Shaping a nanobody against an N-glycosylase

How does a protein grip a surface that is both greasy and charged? This site on an N-glycosylase, built from helices and a short loop, sets methionine, tryptophan and other nonpolar side chains among acids and bases. A binder has to cover the nonpolar parts without stranding the charges away from water. All the structures and binding effects here are computed, not measured, and they may be mistaken.

The target sequence: MDELVKVLETIDDEFMVREWLVRNVKGVGYKEASHFLRNIGFKNLSIIDFHIIDLLARYGLIKRPRSLTRRRYLEIEGLLRRISEKLGISLAELDLYLWYMETGRILK

The starting nanobody: QVQLVESGGGLVQAGGSLRLSCAASESPISSYNMGWFRQAPGPEREFVATIEWEDGRTYYRNSVKGRFTISRDNAKNTVYLQMNNMKPEDTAVYYCAAVEDGKILLADNADYWGQGTQVTVSS

Modelled complex:
């Protein structure tokens, strides 16, 4: 906790803070770190899980990966950022639309 | 062990550009994540920029993003900080730092430091 607080006080690059979380906090991957940072006010990180991957693959925007590695996570986040910029919305807003679309389909 | 020597500091007018170099010796930069910190009057060294060895990924303090670019030249064993559109608040002693690959470079965990080079931005 004290280490995380110090990191947040000295680093304002949300991508760098996310890397720190992933490397230093047991059980925290890119999705979990992105979710945490979103909850404390960062807006430029995507929360990507396989529901989002399924959606993007279904619309032909990506080929479905076998696993969500660091490299793949960041590539898909880059795609989502480009989409959000064209739509004039934040990554946080885009995330909500995509999640709503996929959750509505799955829940029936 | 790696030895770090900064150069390229000096006086520059506001809006001007300056390029800092950090020459590494006695070890290849391939063993380290490297970056730049700066210290204005006060006790704390402030993070400026870092470049990760493995994938070349860069991170920046938000106040310099878009104006500063960190880069590396593996053949010259050197890391650079290109500083454009400089402002009086960029005035500081700039330090090159390194930490072993795999760690995020922070002021608290840097294993090696250069001696620093003064950068002064006149208004």
């Amino acid at each position: 906790m004290d280490e995380l607080v110090k990191v947040l006080e000295t680093i304002d690059d949300e991508f760098m803070v996310r890397e720190w979380l992933v490397r230093n906090v047991k059980g925290v991957g890119y999705k979990e770190a992105s979710h945490f940072l979103r909850n404390i006010g960062f807006k430029n990180l995507s929360i990507i899980d396989f529901h989002i991957i399924d959606l993007l693959a279904r619309y032909g925007l990506i080929k479905r990966p076998r696993s969500l590695t660091r490299r793949r996570y960041l590539e898909i986040e880059g795609l989502l950022r480009r989409i959000s910029e064209k739509l004039g919305i934040s990554l946080a807003e885009l995330d909500l639309y995509l999640w709503y679309m996929e959750t509505g389909r799955i829940l029936k | 062990q790696v030895q770090l020597v900064e150069s390229g500091g000096g006086l520059v007018q506001a809006g001007g550009s300056l390029r800092l170099s950090c020459a590494a010796s006695e070890s290849p930069i391939s063993s380290y994540n490297m970056g730049w910190f700066r210290q204005a009057p006060g006790p704390e060294r402030e993070f400026v920029a870092t470049i990760e060895w493995e994938d070349g990924r860069t991170y920046y303090r938000n106040s310099v993003k878009g104006r500063f670019t960190i880069s590396r030249d593996n053949a010259k064993n050197t890391v650079y900080l290109q500083m454009n559109n400089m402002k009086p608040e960029d005035t500081a002693v700039y330090y090159c730092a390194a930490v072993e690959d795999g760690k995020i470079l922070l002021a608290d965990n840097a294993d090696y430091w250069g001696q620093g080079t003064q950068v002064t931005v006149s208004s």

Residues are numbered sequentially along each chain, not by an antibody scheme. In the starting model, the binder's CDR2 and nearby framework meet the target's D12, D13, F15, M16, R23 and R70, while CDR3 meets its K6, I11, M16, W20 and R23. Every substitution is in the binder, and each trial is compared with the baseline, the best design so far.

Does the E52L variant bind more tightly than the starting design? No, it is predicted to bind far less tightly. E52, in CDR2, forms a salt bridge with the target's R23, and with leucine there the model finds no reliable way to seat the binder. Leucine cannot pair with a charge, and in this setting nothing seems to make up for the loss.

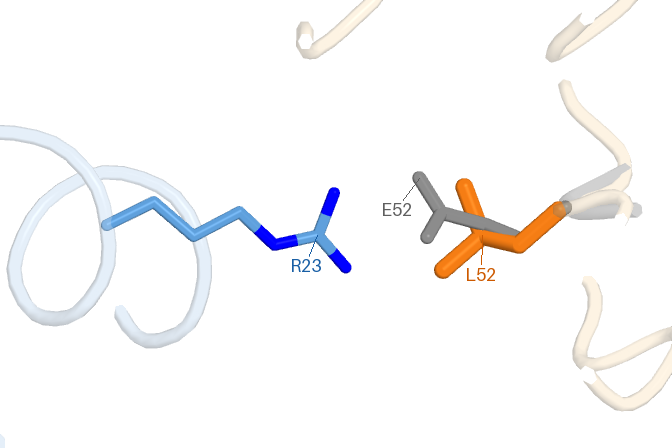
E52L laid onto the earlier pose beside the target's R23, with the old side chain gray, the new one orange and target residues blue. Only one of the repeated predictions is pictured each time, with dashes for its possible hydrogen bonds; the text goes by what most predictions agree on, which may be fewer bonds.

So if I introduce D55P/L105M, does binding go down? Yes, it is predicted to drop sharply. D55 in CDR2 pairs with the target's R70, while L105 in CDR3 only grazes the target's M16. The variant has no dependable placement. Proline removes a charge and constrains the backbone, making it a plausible culprit, but the methionine could contribute too.

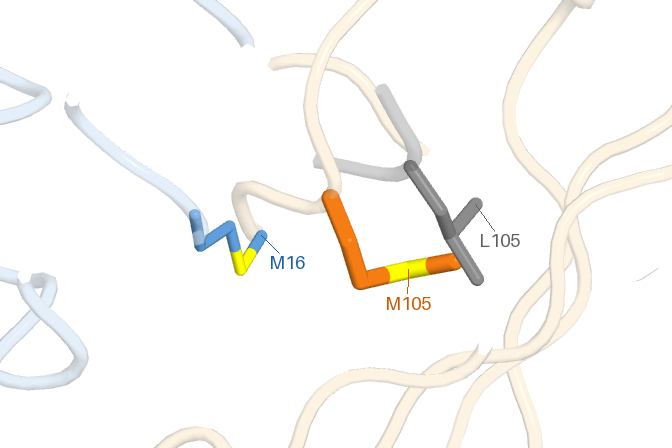
L105M beside the target's M16.

What does D108V do to complex formation? The complex is predicted to be strongly disfavored. D108, in CDR3, makes a salt bridge with the target's K6, and with valine the docking becomes uncertain. A short, branched hydrocarbon gives up the charge pair and probably reaches too little of the target's helix to repay it.

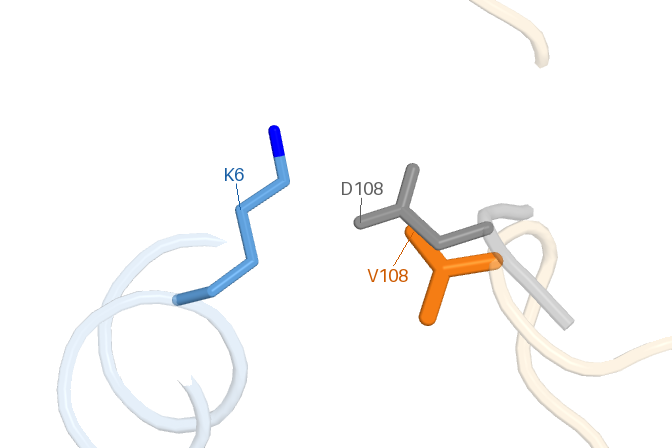
D108V beside the target's K6.

What is your verdict on Y59R: a help, a hindrance, or neither? A large hindrance, by prediction. Y59, in CDR2, lies against the target's D13, F15 and M16. Arginine might look like a partner for that aspartate, yet no convincing complex emerges. A flexible, charged chain is presumably a poor replacement for a flat ring against phenylalanine and methionine.

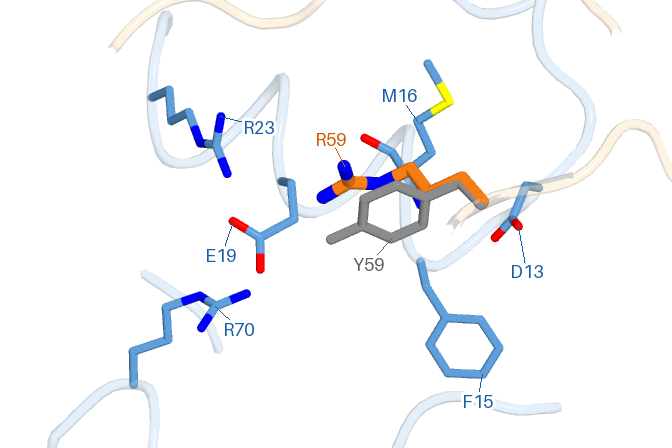
Y59R laid onto the earlier pose among the target's D13, F15, M16, E19, R23 and R70.

Might Y59L/D108Y make this a weaker binder? Yes, a much weaker one in the prediction. The pair removes both the ring that rests on the target's D13, F15 and M16 and the acid that meets its K6. The model cannot settle on an arrangement, and with both contacts disturbed we cannot judge either new residue separately.

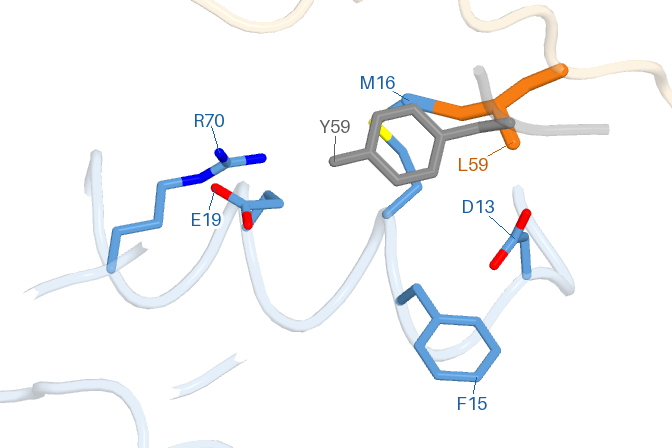
Y59L among the target's D13, F15, M16, E19 and R70.

Does the V99I variant hold the target more tightly than the baseline does? Yes, it is predicted to bind more tightly. Neither valine nor isoleucine at this CDR3 position makes lasting contact with the target, so the contacts do not explain the gain. The extra carbon may help support the loop from within. V99I joins the baseline.

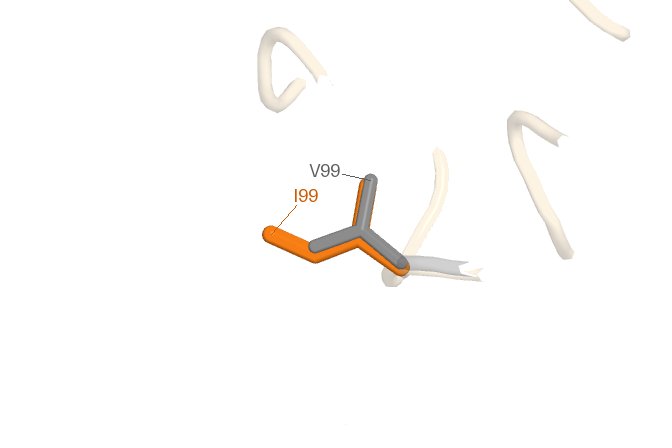
V99I, with no target residue close enough to be drawn.

If I now introduce I104N/D108N, does binding fall? Yes, predicted binding falls steeply. I104, in CDR3, nestles against the target's M16, E19, W20 and R23, and D108 pairs with its K6. One asparagine puts a polar amide on a largely nonpolar patch, and the other neutralizes the salt bridge. Either could explain why the binder no longer has a well-defined position.

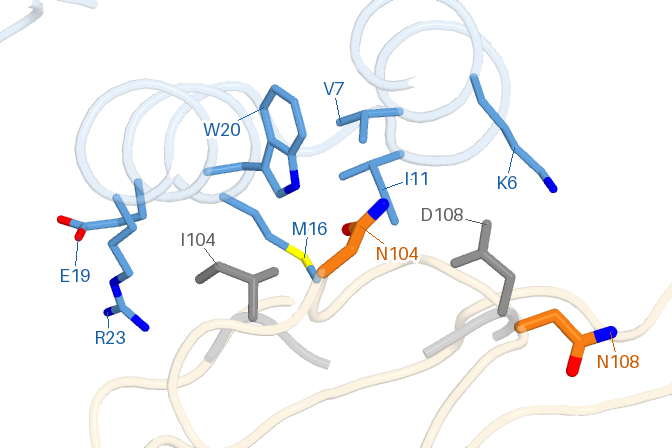
I104N/D108N laid onto the earlier pose, with the target's K6, V7, I11, M16, E19, W20 and R23.

What would you expect of complex formation with Y59W? It is predicted to be strongly disfavored. Tryptophan keeps tyrosine's contacts with the target's D13, F15 and M16 and adds E19. Elsewhere, the binder's R57 gains a salt bridge with E19 and its D108 presses against the target's K6, while its F47 loses the target's I11. These contacts do not account for so large a loss, though the bigger ring may fit awkwardly. More contacts need not mean a better design.

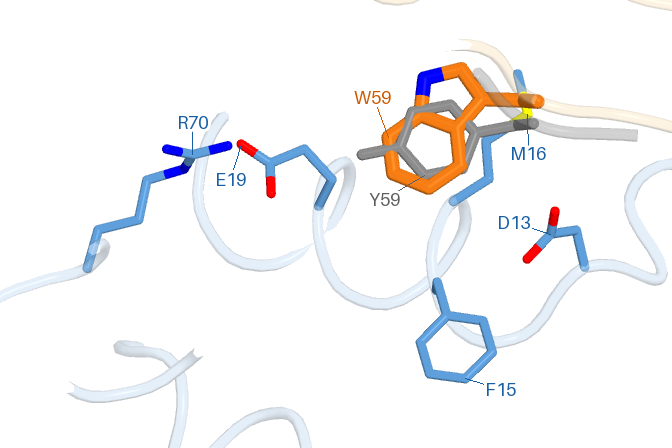
Y59W among the target's D13, F15, M16, E19 and R70.

Is Y59F/I104L a help, a hindrance, or neither? Neither, really: predicted binding is about the same. Phenylalanine keeps the target's F15 and M16, trading D13 for E19, and leucine covers the same residues as isoleucine. The binder's R57 pairs with the target's E19 but also nears its positively charged R18, and the binder's F47 again loses I11. Preserving a six-membered ring and a branched hydrocarbon seems tolerable, but the baseline stays as it is.

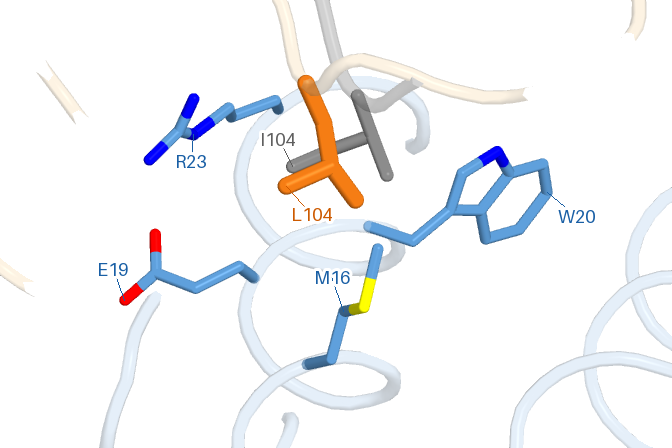
I104L against the target's M16, E19, W20 and R23.

Could D55S/Y59G weaken the binder? Yes, it is predicted to be far weaker. Serine gives up the salt bridge to the target's R70, and glycine leaves no side chain to cover its D13, F15 and M16. No trustworthy complex is found, plausibly because CDR2 loses a charge pair and a packing surface together.

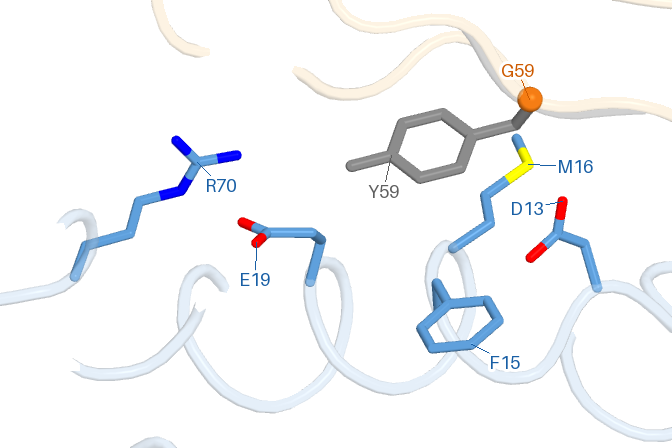
Y59G laid onto the earlier pose among the target's D13, F15, M16, E19 and R70.

Does the R57F variant bind more tightly than the baseline? No, far less tightly, according to the model. R57, in CDR2, sits near the target's R70, where the like charges should repel. Phenylalanine removes that repulsion, yet the binder's placement becomes doubtful. Losing the charge is apparently not enough, and a rigid, nonpolar ring may suit this polar spot poorly.

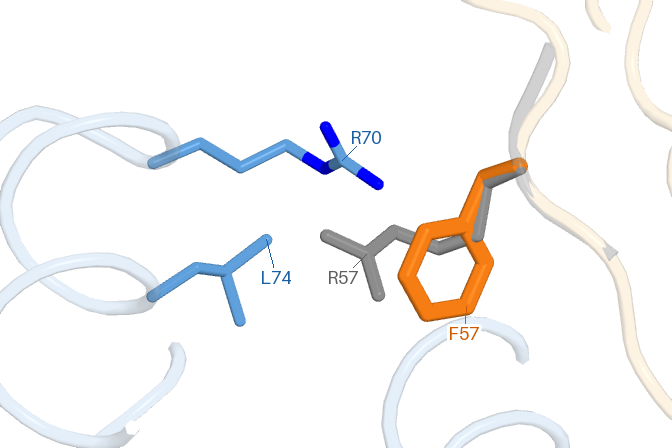
R57F laid onto the earlier pose near the target's R70 and L74.

And if I introduce R57T/I104V, does binding go down? No, it is predicted to go up. Threonine just brushes the target's R70, ending the repulsion with a small, neutral, polar group. Valine, though shorter than isoleucine, still meets the target's M16, E19, W20 and R23. Charge relief without bulk is an attractive explanation, but neither substitution is tested alone. Both join V99I in the baseline.

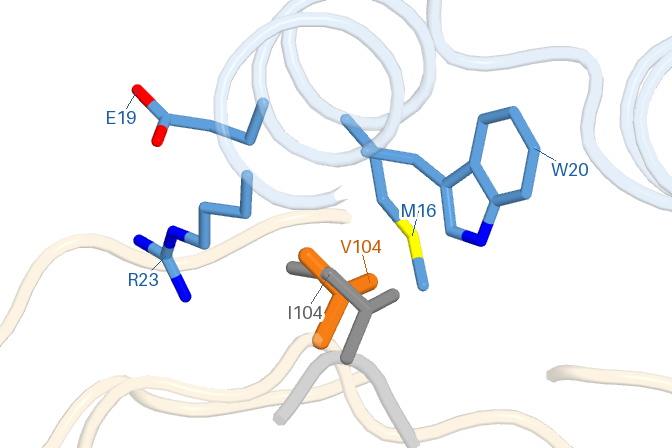
I104V against the target's M16, E19, W20 and R23.

How does K103Y/L105I affect complex formation? The complex is predicted to be heavily disfavored. In CDR3, K103 only skims the target's R23 and L105 its M16, yet the variant cannot be docked with any certainty. Such light contacts explain little. These residues flank the binder's V104, so the substitutions may disturb how the loop presents it.

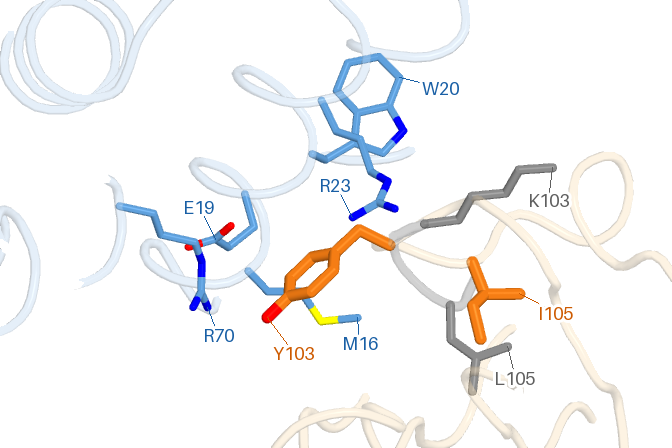
K103Y/L105I, with the target's M16, E19, W20, R23 and R70.

How would you judge L106W: help, hindrance, or neither? A serious hindrance, the model predicts. L106, in CDR3, rests on the target's I11, one branched hydrocarbon against another. With tryptophan, no clear binding arrangement remains. The indole is also largely nonpolar, so the likelier trouble is its size and shape.

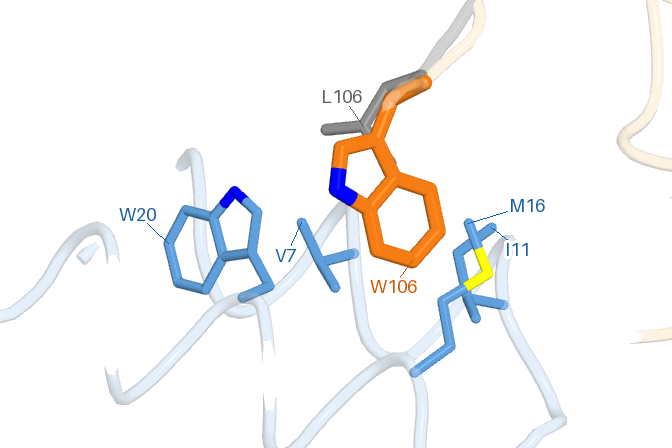
L106W laid onto the earlier pose among the target's V7, I11, M16 and W20.

Does Y59V make for a weaker binder? Yes, predicted binding is much weaker. The tyrosine ring spans the target's D13, F15 and M16, and valine in its place yields no credible complex. Being nonpolar seems insufficient here, since valine has neither the reach nor the flat face of the ring.

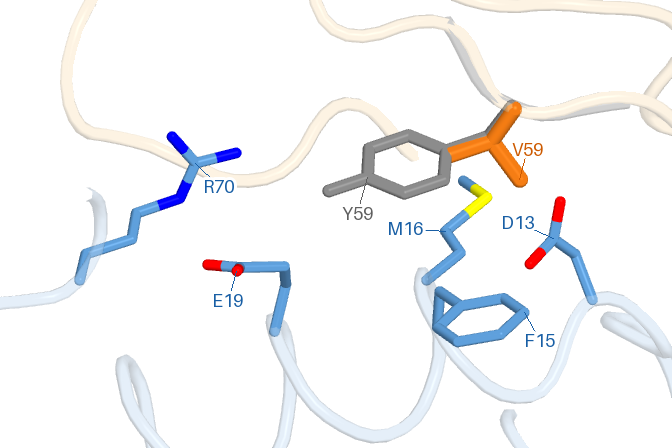
Y59V laid onto the earlier pose among the target's D13, F15, M16, E19 and R70.

Does G102N/L106A give a tighter grip than the baseline? No, the predicted grip is far looser. G102, in CDR3, makes only glancing contact with the target's R23, while L106 covers its I11. The variant's position on the target is unresolved. Alanine may leave a gap at I11, or asparagine may hamper a turn that glycine allows.

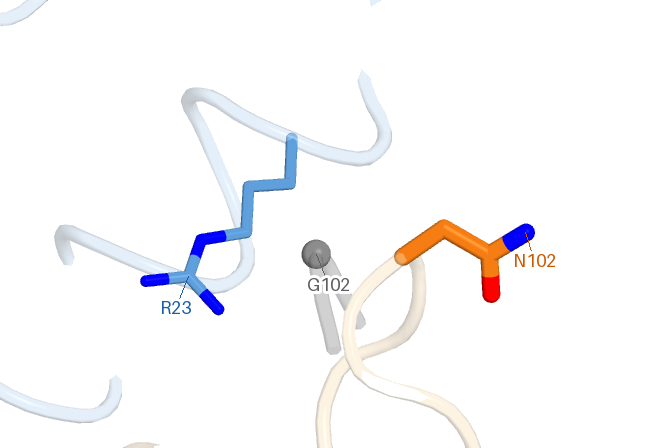
G102N laid onto the earlier pose beside the target's R23.

Suppose I introduce K103R/L106Q: does binding drop? Yes, it is predicted to drop a long way. Arginine keeps the positive charge at the fringe of the target's R23, while glutamine brings a polar amide to the spot where leucine meets its I11. The model again fails to place the binder securely. Glutamine is the more drastic chemical change, though the pair does not isolate it.

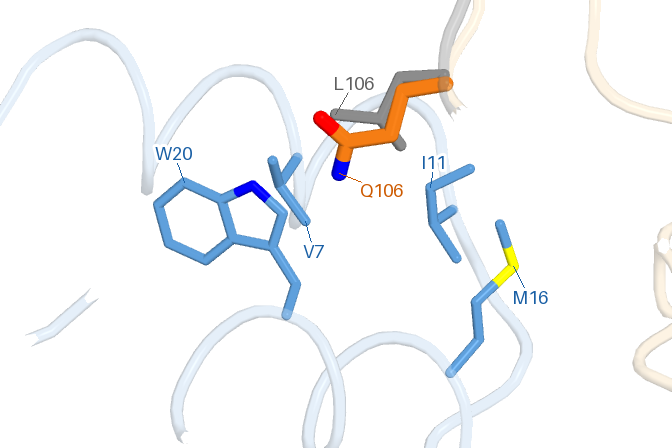
L106Q laid onto the earlier pose among the target's V7, I11, M16 and W20.

What happens to complex formation with N33S/Y59L? It is predicted to be greatly disfavored. N33, in CDR1, scarcely reaches the target's R23, whereas Y59 lies across its D13, F15 and M16. No persuasive docking results. Loss of the ring would fit the other trials at position 59, although leucine is never tried there alone.

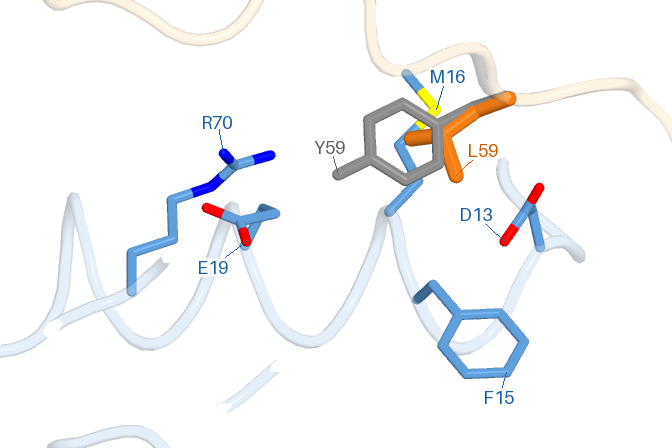
Y59L laid onto the earlier pose among the target's D13, F15, M16, E19 and R70.

What is your verdict on E52L/D108W: help, hindrance, or neither? A help, in the prediction. Tryptophan trades the salt bridge with the target's K6 for a broad contact along its E3, K6, V7 and T10, with a hydrogen bond to E3. Leucine gives up the target's R23 and rests against its E19, while the binder's E54 takes over the salt bridge to R23. The binder's T57 now hydrogen-bonds to the target's R70 and its T50 meets M16, although its V104 loses R23. Both substitutions are kept.

Recall that E52L alone was predicted to be very damaging in the starting design. The tryptophan's wide footprint and the replacement salt bridge may be what make it workable now, but the baseline has also changed, and D108W is never tested alone.

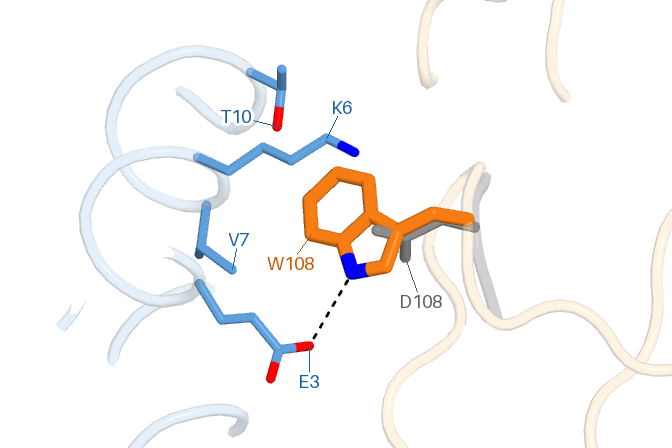
D108W against the target's E3, K6, V7 and T10.

The best design overall therefore carries E52L/R57T/V99I/I104V/D108W. It is predicted to bind far better than the starting nanobody, and its modelled interface is a confident one.

Its sequence: QVQLVESGGGLVQAGGSLRLSCAASESPISSYNMGWFRQAPGPEREFVATILWEDGTTYYRNSVKGRFTISRDNAKNTVYLQMNNMKPEDTAVYYCAAIEDGKVLLAWNADYWGQGTQVTVSS

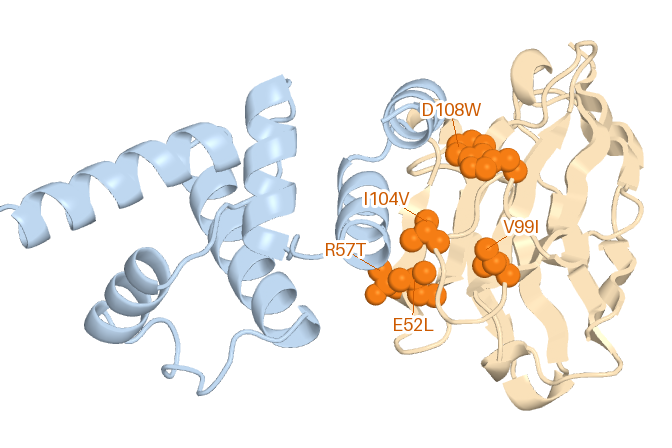
The whole final complex, with the target pale blue, the binder pale orange and the side chains that differ from the start as orange spheres.

So what does this target want from a binder? The predictions favor a closely fitted nonpolar center. That means a six-membered aromatic ring at binder position 59 over the target's F15 and M16, a branched hydrocarbon at 104 against its M16 and W20, and leucine at 106 on its I11, with the binder's F47 and T50 alongside. They also favor isoleucine at 99, away from the interface, and tryptophan along the target's first helix at 108, at least in company with leucine at 52.

Around that center, the predictions favor acids facing the target's arginines, with the binder's E54 at R23, D55 at R70 and a small polar residue at 57. The framework's Y60, N62 and K65 hold the target's D12 and D13 throughout the starting and final models, though none is varied. The predictions argue against tryptophan or nonaromatic residues at 59, bulky rings at 57 or 106, and giving up a salt bridge with nothing to replace it. They also suggest caution with polar groups at 104 and 106 and with their lightly touching CDR3 neighbors, though that evidence comes only from paired substitutions.